# Tuning a nanobody against a bacterial monooxygenase

The target, a bacterial monooxygenase: MSSHPAHLTVIARFKARPGKEAIVRRELTALVAPTRAEKGCLNYDLHVSTDDPAAFLFHENWESEADLERHLQSAHVQAWRERSCELLAEPGEITRWWQTG

The starting nanobody: QWQLVESGGGLVQAGGSLRLSCTASGFTVSSYSMGWYRQTAGNEREWVAFITRSGETDYADSVKGRFTISRDNAKNTVYLQMNSLKPEDTAVYYCAARDWKRYYDPHWGQGTPVTVSS

Co-folded model of the target and the binder:
């Protein structure tokens, strides 16, 4: 039986309000370096849609759910949380996945 | 409808202990990350502890070694055992449930006040 360390994959999608695209990109970019420095962060990669300049996506992998929860308590995530409701057209769409391949 | 009800707060002398309870309705506590936060007047809520779905726990540095979060699935209840209490632990304590549709803004209880006298 193989031992499988279950990396927790997170896909986070955000849609900027009209006119807020540059601000959202700046705020999300500011999360990248501090998040990549966190314990258990395996990657934290920001993307913009090829079709919609207001649509952004983080592809993330974490060693554990506890590491992800710790990330959510961080100062940089809290700062983004405080701003996001005025900048986003709707709440972020967050899905979690186990890596199996 | 999701509800979280905290209880067990009160007045206690420094060095004493309290056990806070958070009973959930509308969802199962073991299916979500659960946490405790606290708030003093004029300040933002401060994270205290979490317990993940798998049962992993962690604590804010200011309470580590003194506070323990636990979960009783049969009672659909999360606890915060607070030992060696200090006056700086005085706050309103809130239970929180992380609903992934509300990723950055968990569901909150109404709070239970704790006062630690010197």

The site combines a helical stretch, carrying target E65, E69, R70 and R81, with neighboring strands. Beside those charges, target F14, L72, V77, W80 and I94 form a hydrophobic patch. The binder's CDR2 loop faces target E65 through R70, and its CDR3 loop covers the patch.

Numbering runs sequentially along each chain, without an antibody scheme. Every structure and binding effect here is a computer prediction, not a measurement. In each round, a script mutates the incumbent, the best binder so far. Residues belong to the binder unless marked as the target's.

## Round 1

Q: Does F50K/S54Q/E56W/Y104F leave predicted binding better or worse? F50 rests on target A66 and E69, S54 grazes target E65, E56 meets target A66, and Y104 covers the hydrophobic patch.

A: Far worse. The variant has no reliable pose, so there are no new contacts to inspect, and none of the four mutations can be singled out.

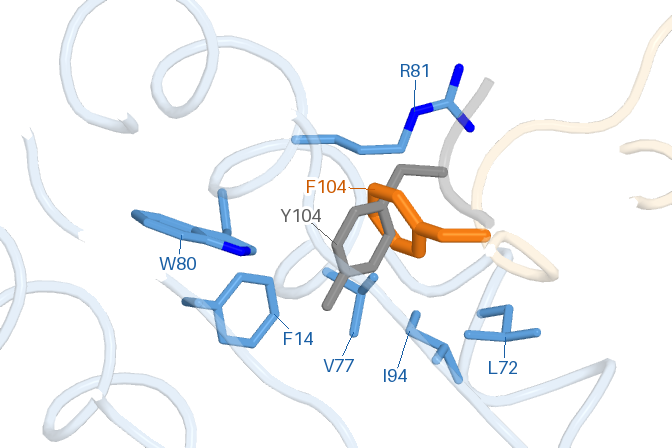
Y104F, with the old side chain gray, the new one orange, and target F14, L72, V77, W80, R81 and I94 blue. Each close-up shows one of several predicted models, with close polar atoms joined by dashes; only those that persist from model to model count as bonds in the text.

## Round 2

Q: Does F50Y/R53K compromise modelled recognition? F50 lies against target A66 and E69, while R53 forms a salt bridge with target E65.

A: Yes, predicted recognition suffers badly, and the binder's placement becomes uncertain. Both swaps look conservative, but an added hydroxyl or a shorter cation may be enough to spoil a close fit.

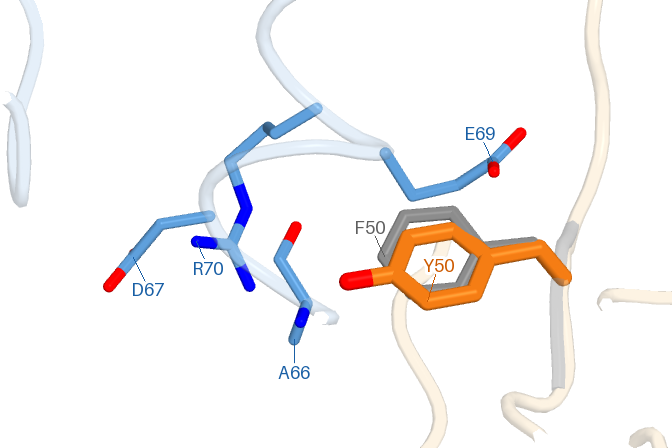
F50Y, laid onto the earlier pose, beside target A66, E69 and R70.

## Round 3

Q: Is the nanobody predicted to bind better or worse after F50H/E56N/D58Y/W100K? F50 and E56 touch target A66, D58 pairs with target R70, and W100 in CDR3 skims target I94 and R96.

A: Far worse, by prediction, with no dependable pose. Losing D58's charge and making position 50 more polar are both plausible causes.

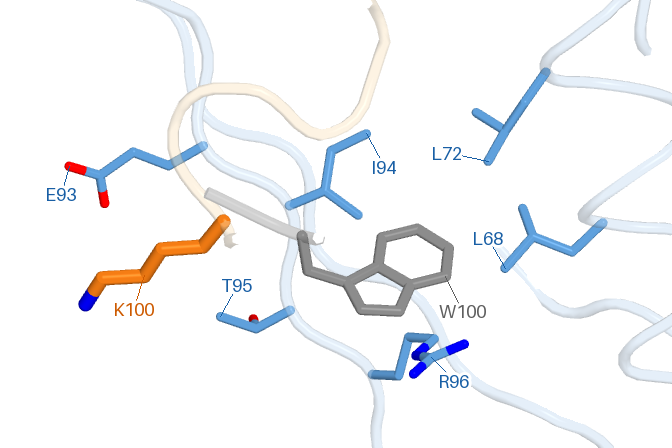
W100K near target L68, L72, I94 and R96.

## Round 4

Q: What does F50W/R53K do to computed binding? It alters the ring over target A66 and E69, and the side chain paired with target E65.

A: It sharply weakens modelled binding, leaving no trustworthy pose. Tryptophan may be too bulky, but R53K is also present in round 2 and could explain both results.

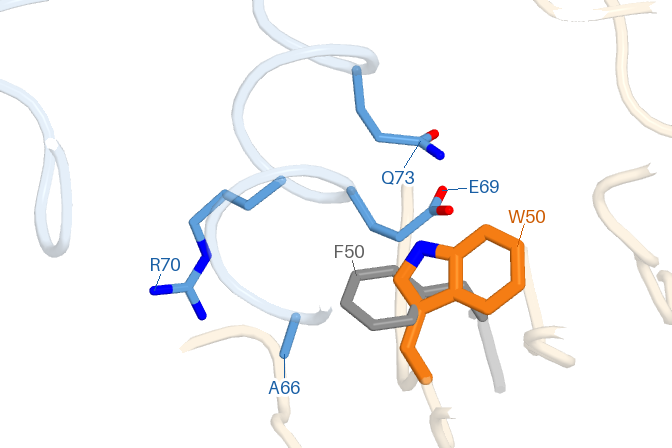
F50W beside target A66, E69, R70 and Q73.

## Round 5

Q: Is predicted binding better or worse with K101R/Y104G? In CDR3, K101 has no lasting contact, while Y104 lies against target F14, L72, V77, W80 and R81.

A: Better, and this becomes the incumbent. R101 still has no stable partner, and G104 only brushes target R81. Neighboring Y103 trades target I94 for target P91 and gains a backbone hydrogen bond to target R81. Glycine may let the loop settle differently, though its effect cannot be separated from arginine's.

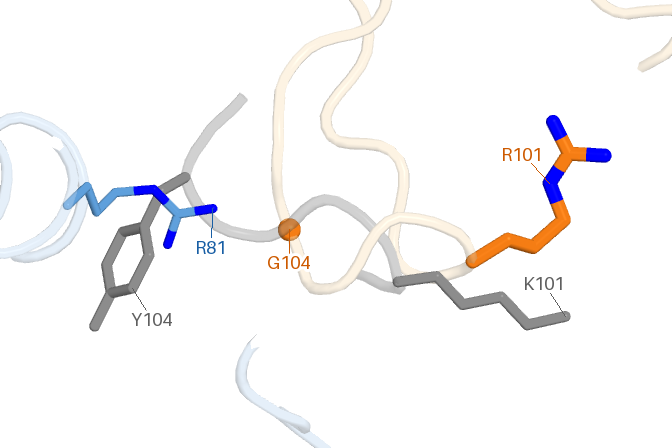
Y104G and K101R near target R81, with the old binder laid onto the new pose.

## Round 6

Q: Is S31D/Y32H/W100R/D105G expected to compromise recognition? S31 and Y32 in CDR1 make no consistent contact. W100 now rests on target L68, L72, I94 and R96, and D105 pairs with target R81.

A: No, predicted recognition improves, and all four mutations carry forward. R100 makes a backbone hydrogen bond to target R96, while G105 gives up the salt bridge. S54 and E56 gain hydrogen bonds to target E65, and framework E44 no longer sits near the like-charged target E82. These gains may outweigh the lost packing.

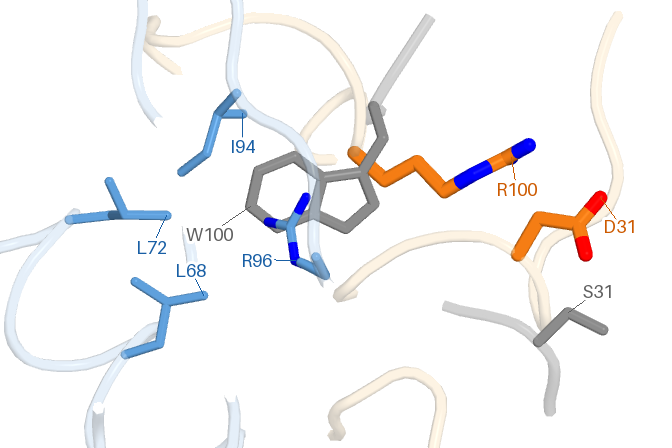
W100R and S31D, with target L68, L72, I94 and R96.

## Round 7

Q: Would modelled binding be better or worse after F50I/R102L? F50 spans target A66, E69 and R70, while R102 in CDR3 grazes target G92 and I94.

A: Far worse, the prediction says. L102 touches as lightly as before, but I50 keeps only target E69, and R53 loses its salt bridge to target E65. A branched side chain probably supports CDR2 less well than a flat ring.

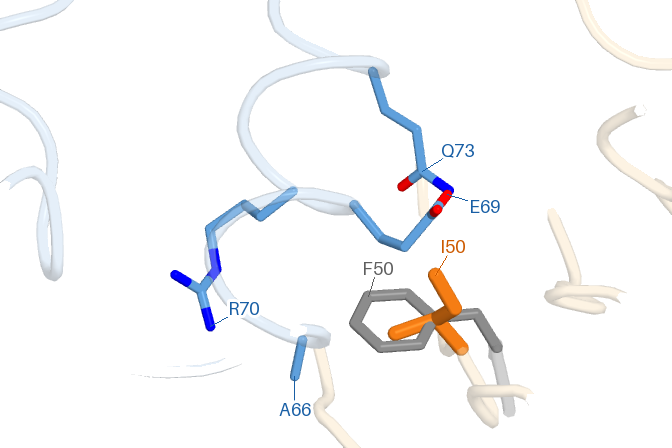
F50I against target A66, E69, R70 and Q73.

## Round 8

Q: What does H32Y/G105D do to predicted binding? H32 has no regular partner, and G105 just reaches target R81.

A: Nothing notable; computed binding holds steady and the incumbent stays. D105 restores the salt bridge to target R81, but S54 and E56 lose hydrogen bonds, and E44 again approaches target E82. The changes may cancel.

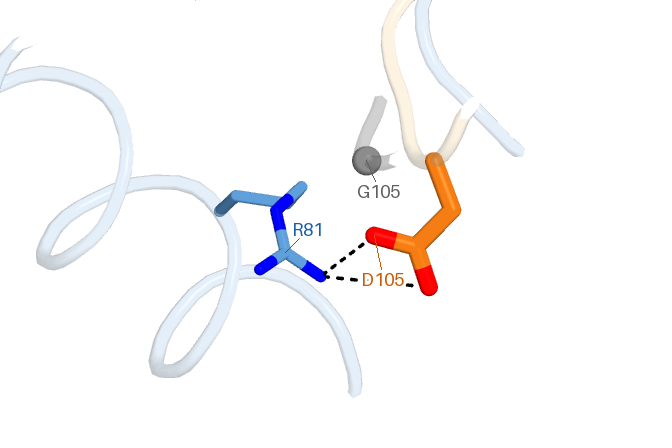
G105D beside target R81.

## Round 9

Q: Does T52R/D58G/R101K/Y103W leave computed binding better or worse? T52 sits on target E65 and A66, and D58 pairs with target R70. R101 now bonds backbone to backbone with target I94, and Y103 fills the hydrophobic patch.

A: Far worse in the prediction, which cannot place the binder with confidence. Crowding at 52 or 103 could be responsible, as could removing the acid at 58.

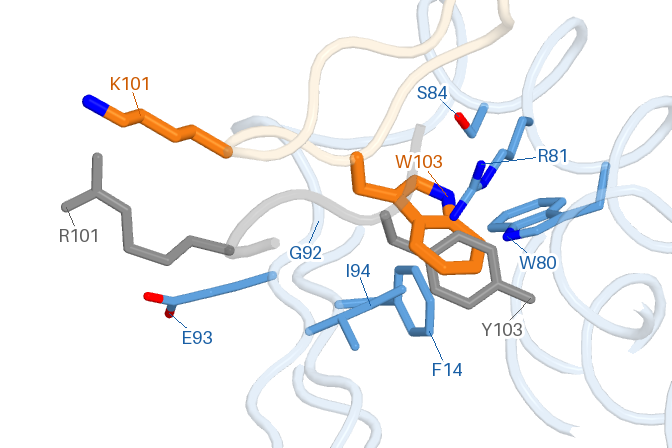
Y103W and R101K, with target F14, W80, R81, E93 and I94.

## Round 10

Q: Does R53K/G104Q compromise modelled recognition? R53 lies along target E65 and forms a salt bridge with it, while G104 brushes target R81.

A: Yes, predicted recognition declines. K53 hardly reaches target E65, which pairs with R100 instead, and Q104 only skims target R81, P91 and G92. Lysine keeps the charge but seems to lack the reach of arginine.

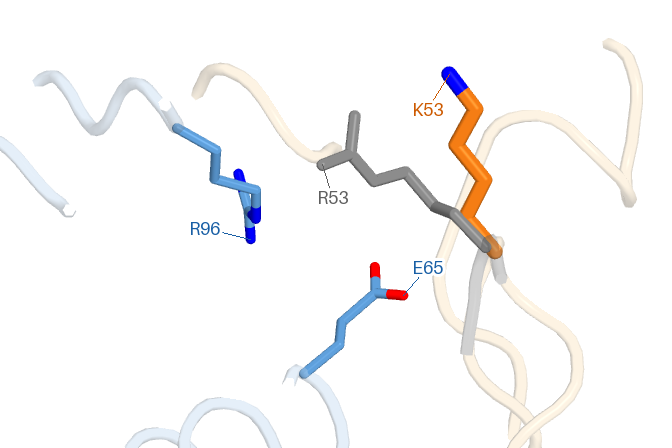
R53K near target E65 and R96.

## Round 11

Q: Is the nanobody expected to bind better or worse after R100W/R101Y? These arginines make backbone hydrogen bonds to target R96 and I94, respectively.

A: Far worse, as modelled. W100 settles against target L68, L72 and R96, but both hydrogen bonds vanish, Y101 makes only glancing contact, and Y103 loses target A12 and V77. The added packing apparently cannot replace the loop's grip on the strand.

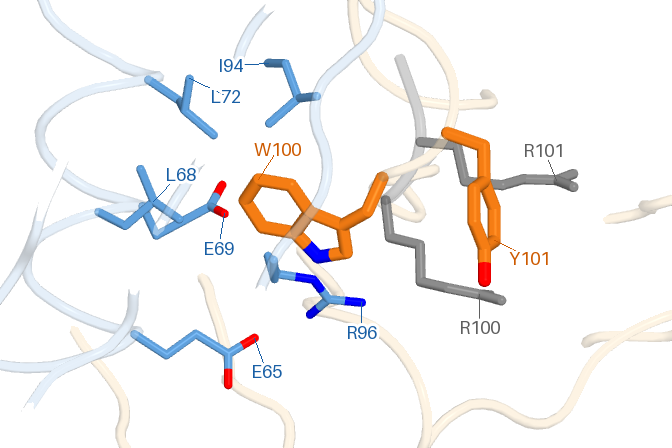
R100W and R101Y, with target L68, L72, I94 and R96.

## Round 12

Q: What does R53K/D58Q do to modelled binding? R53 and D58 form CDR2's salt bridges to target E65 and R70.

A: It greatly weakens predicted binding, and no convincing pose emerges. The drop exceeds that of round 10, which shares R53K, suggesting that neutralizing D58 adds a cost.

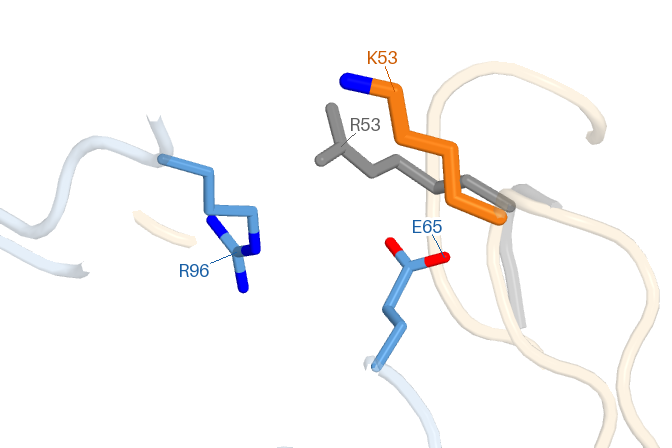
R53K, laid onto the earlier pose, near target E65 and R96.

## Round 13

Q: Is predicted binding better or worse with T52Y/D58Y? T52 hydrogen-bonds to target E65 and touches target A66, while D58 pairs with target R70.

A: Far worse, by computation, with the pose unresolved. Two large rings may crowd the helix, and neither offers target R70 a negative charge.

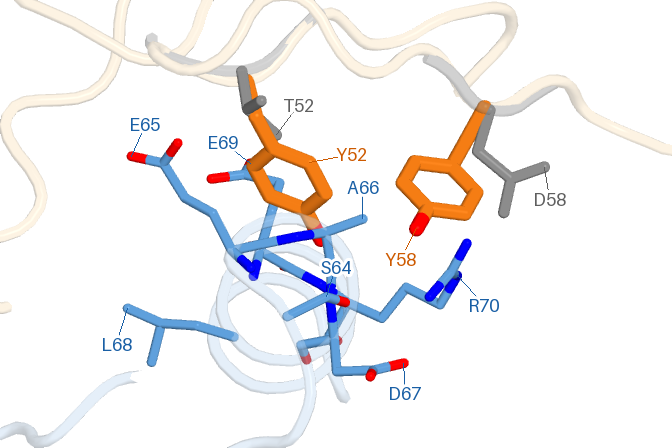
T52Y and D58Y, laid onto the earlier pose, with target E65, A66, E69 and R70.

## Round 14

Q: Is G105D/P106I expected to compromise recognition? G105 lightly touches target R81, and P106, late in CDR3, has no persistent contact.

A: No, predicted recognition improves, giving a new incumbent. D105 pairs with target R81, Y103 leans on that same arginine, and R98 is no longer close to its like charge. I106 finds no steady partner. The same salt bridge brings no net gain alongside H32Y in round 8, so context seems to matter, perhaps because replacing proline relaxes the loop.

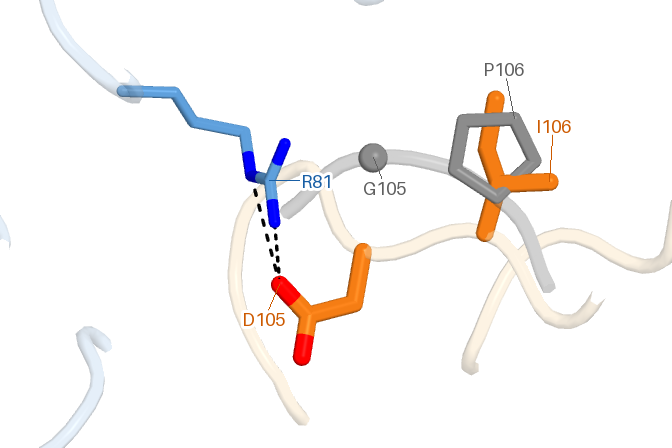
G105D and P106I near target R81.

## Round 15

Q: Would computed binding be better or worse after R98Q/R101N? In CDR3, R98 pairs with target E69 and touches target L72, while R101 now pairs with target E93.

A: The expected binding is far worse. Q98 still touches target L72 and N101 keeps the backbone bond to target I94, but both salt bridges disappear. Lost charge pairing is the likely cause, despite a new hydrogen bond from S33 to target E69.

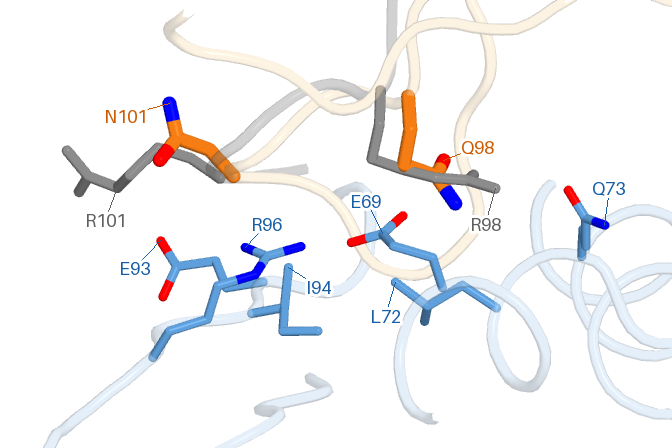
R98Q and R101N, with target E69, L72, E93 and I94.

## Round 16

Q: What is T52S/G104Y expected to do to binding? T52 rests on target E65 and A66, and G104 makes a backbone hydrogen bond to target R81.

A: It weakens predicted binding severely. Y104 keeps that bond and reaches target F14, L72 and I94, but the pose shifts. S52 loses target A66, and S54 and E56 lose hydrogen bonds. The ring may gain its contacts at CDR2's expense, though the smaller serine could contribute.

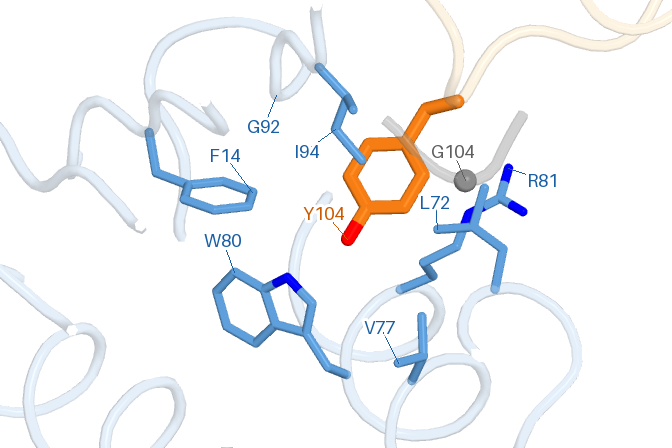
G104Y among target F14, L72, R81, G92 and I94.

## Round 17

Q: Does R101K/G104Y leave modelled binding better or worse? R101 holds target E93 by charge and target I94 by backbone, while G104 bonds to target R81.

A: Far worse, as computed. K101 loses the salt bridge. Y104 loses the hydrogen bond and lies on target L72, V77 and R81, while Y103 loses target A12, V77 and R81. The two tyrosines seem to compete for one patch, although lysine may share the blame.

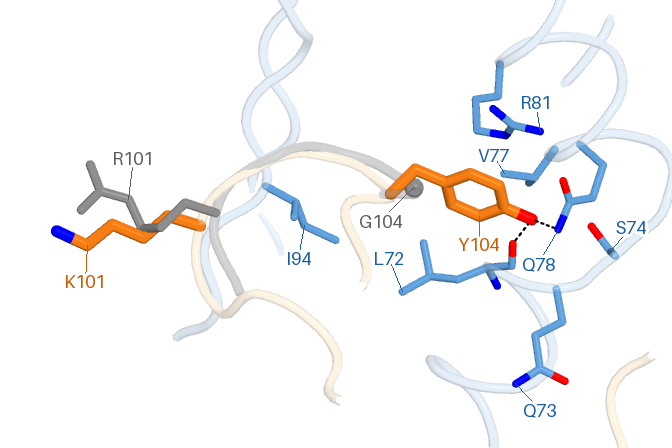
G104Y and R101K, with target L72, V77, R81 and I94.

## Round 18

Q: Does S33R/D58Y/R98Y/D105E compromise computed recognition? S33 in CDR1 grazes target E69, while D58, R98 and D105 pair with target R70, E69 and R81, respectively.

A: Yes, predicted recognition falls steeply, and no credible pose remains. Removing the charges at 58 and 98 is a reasonable explanation, but there are no contacts to confirm it.

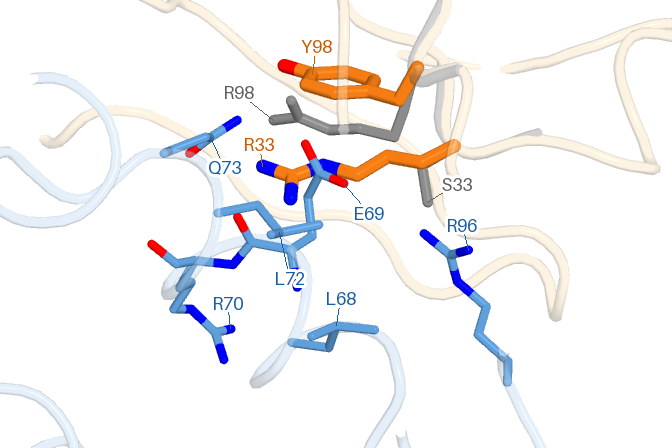
R98Y and S33R, laid onto the earlier pose, near target E69, R70 and L72.

## What this target wants

The best design comes from round 14. It carries S31D/Y32H/W100R/K101R/Y104G/P106I, has a confidently modelled interface, and is predicted to bind far better than the start.

Its sequence: QWQLVESGGGLVQAGGSLRLSCTASGFTVSDHSMGWYRQTAGNEREWVAFITRSGETDYADSVKGRFTISRDNAKNTVYLQMNSLKPEDTAVYYCAARDRRRYGDIHWGQGTPVTVSS

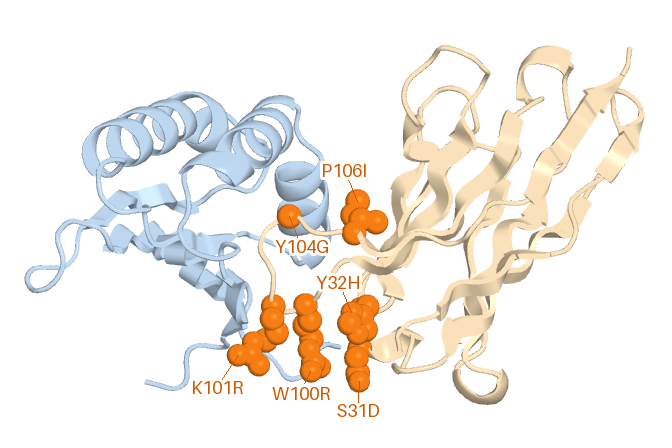
The final complex, with the target pale blue, the binder pale orange, and side chains that differ from the start as orange spheres.

Every round changes several residues, so preferences at single positions are inferences. Along the target's helix, the predictions favor the original CDR2: a phenyl ring at 50, a compact threonine at 52, arginine at 53 for target E65, and aspartate at 58 for target R70.

In CDR3, they favor arginines at 98 and 101 for target E69 and E93, with positions 100, 101 and 103 making backbone hydrogen bonds along target G92 to R96. Y103 fills the hydrophobic patch, and glycine at 104 appears to leave it room. Aspartate at 105 pairs with target R81 and is favored together with isoleucine at 106.

The predictions argue against stripping the charges at 58, 98 and 101, adding bulk to CDR2, or placing a second tyrosine at 104. Even mild swaps deserve caution: every variant that replaces F50 or carries R53K is predicted to bind worse.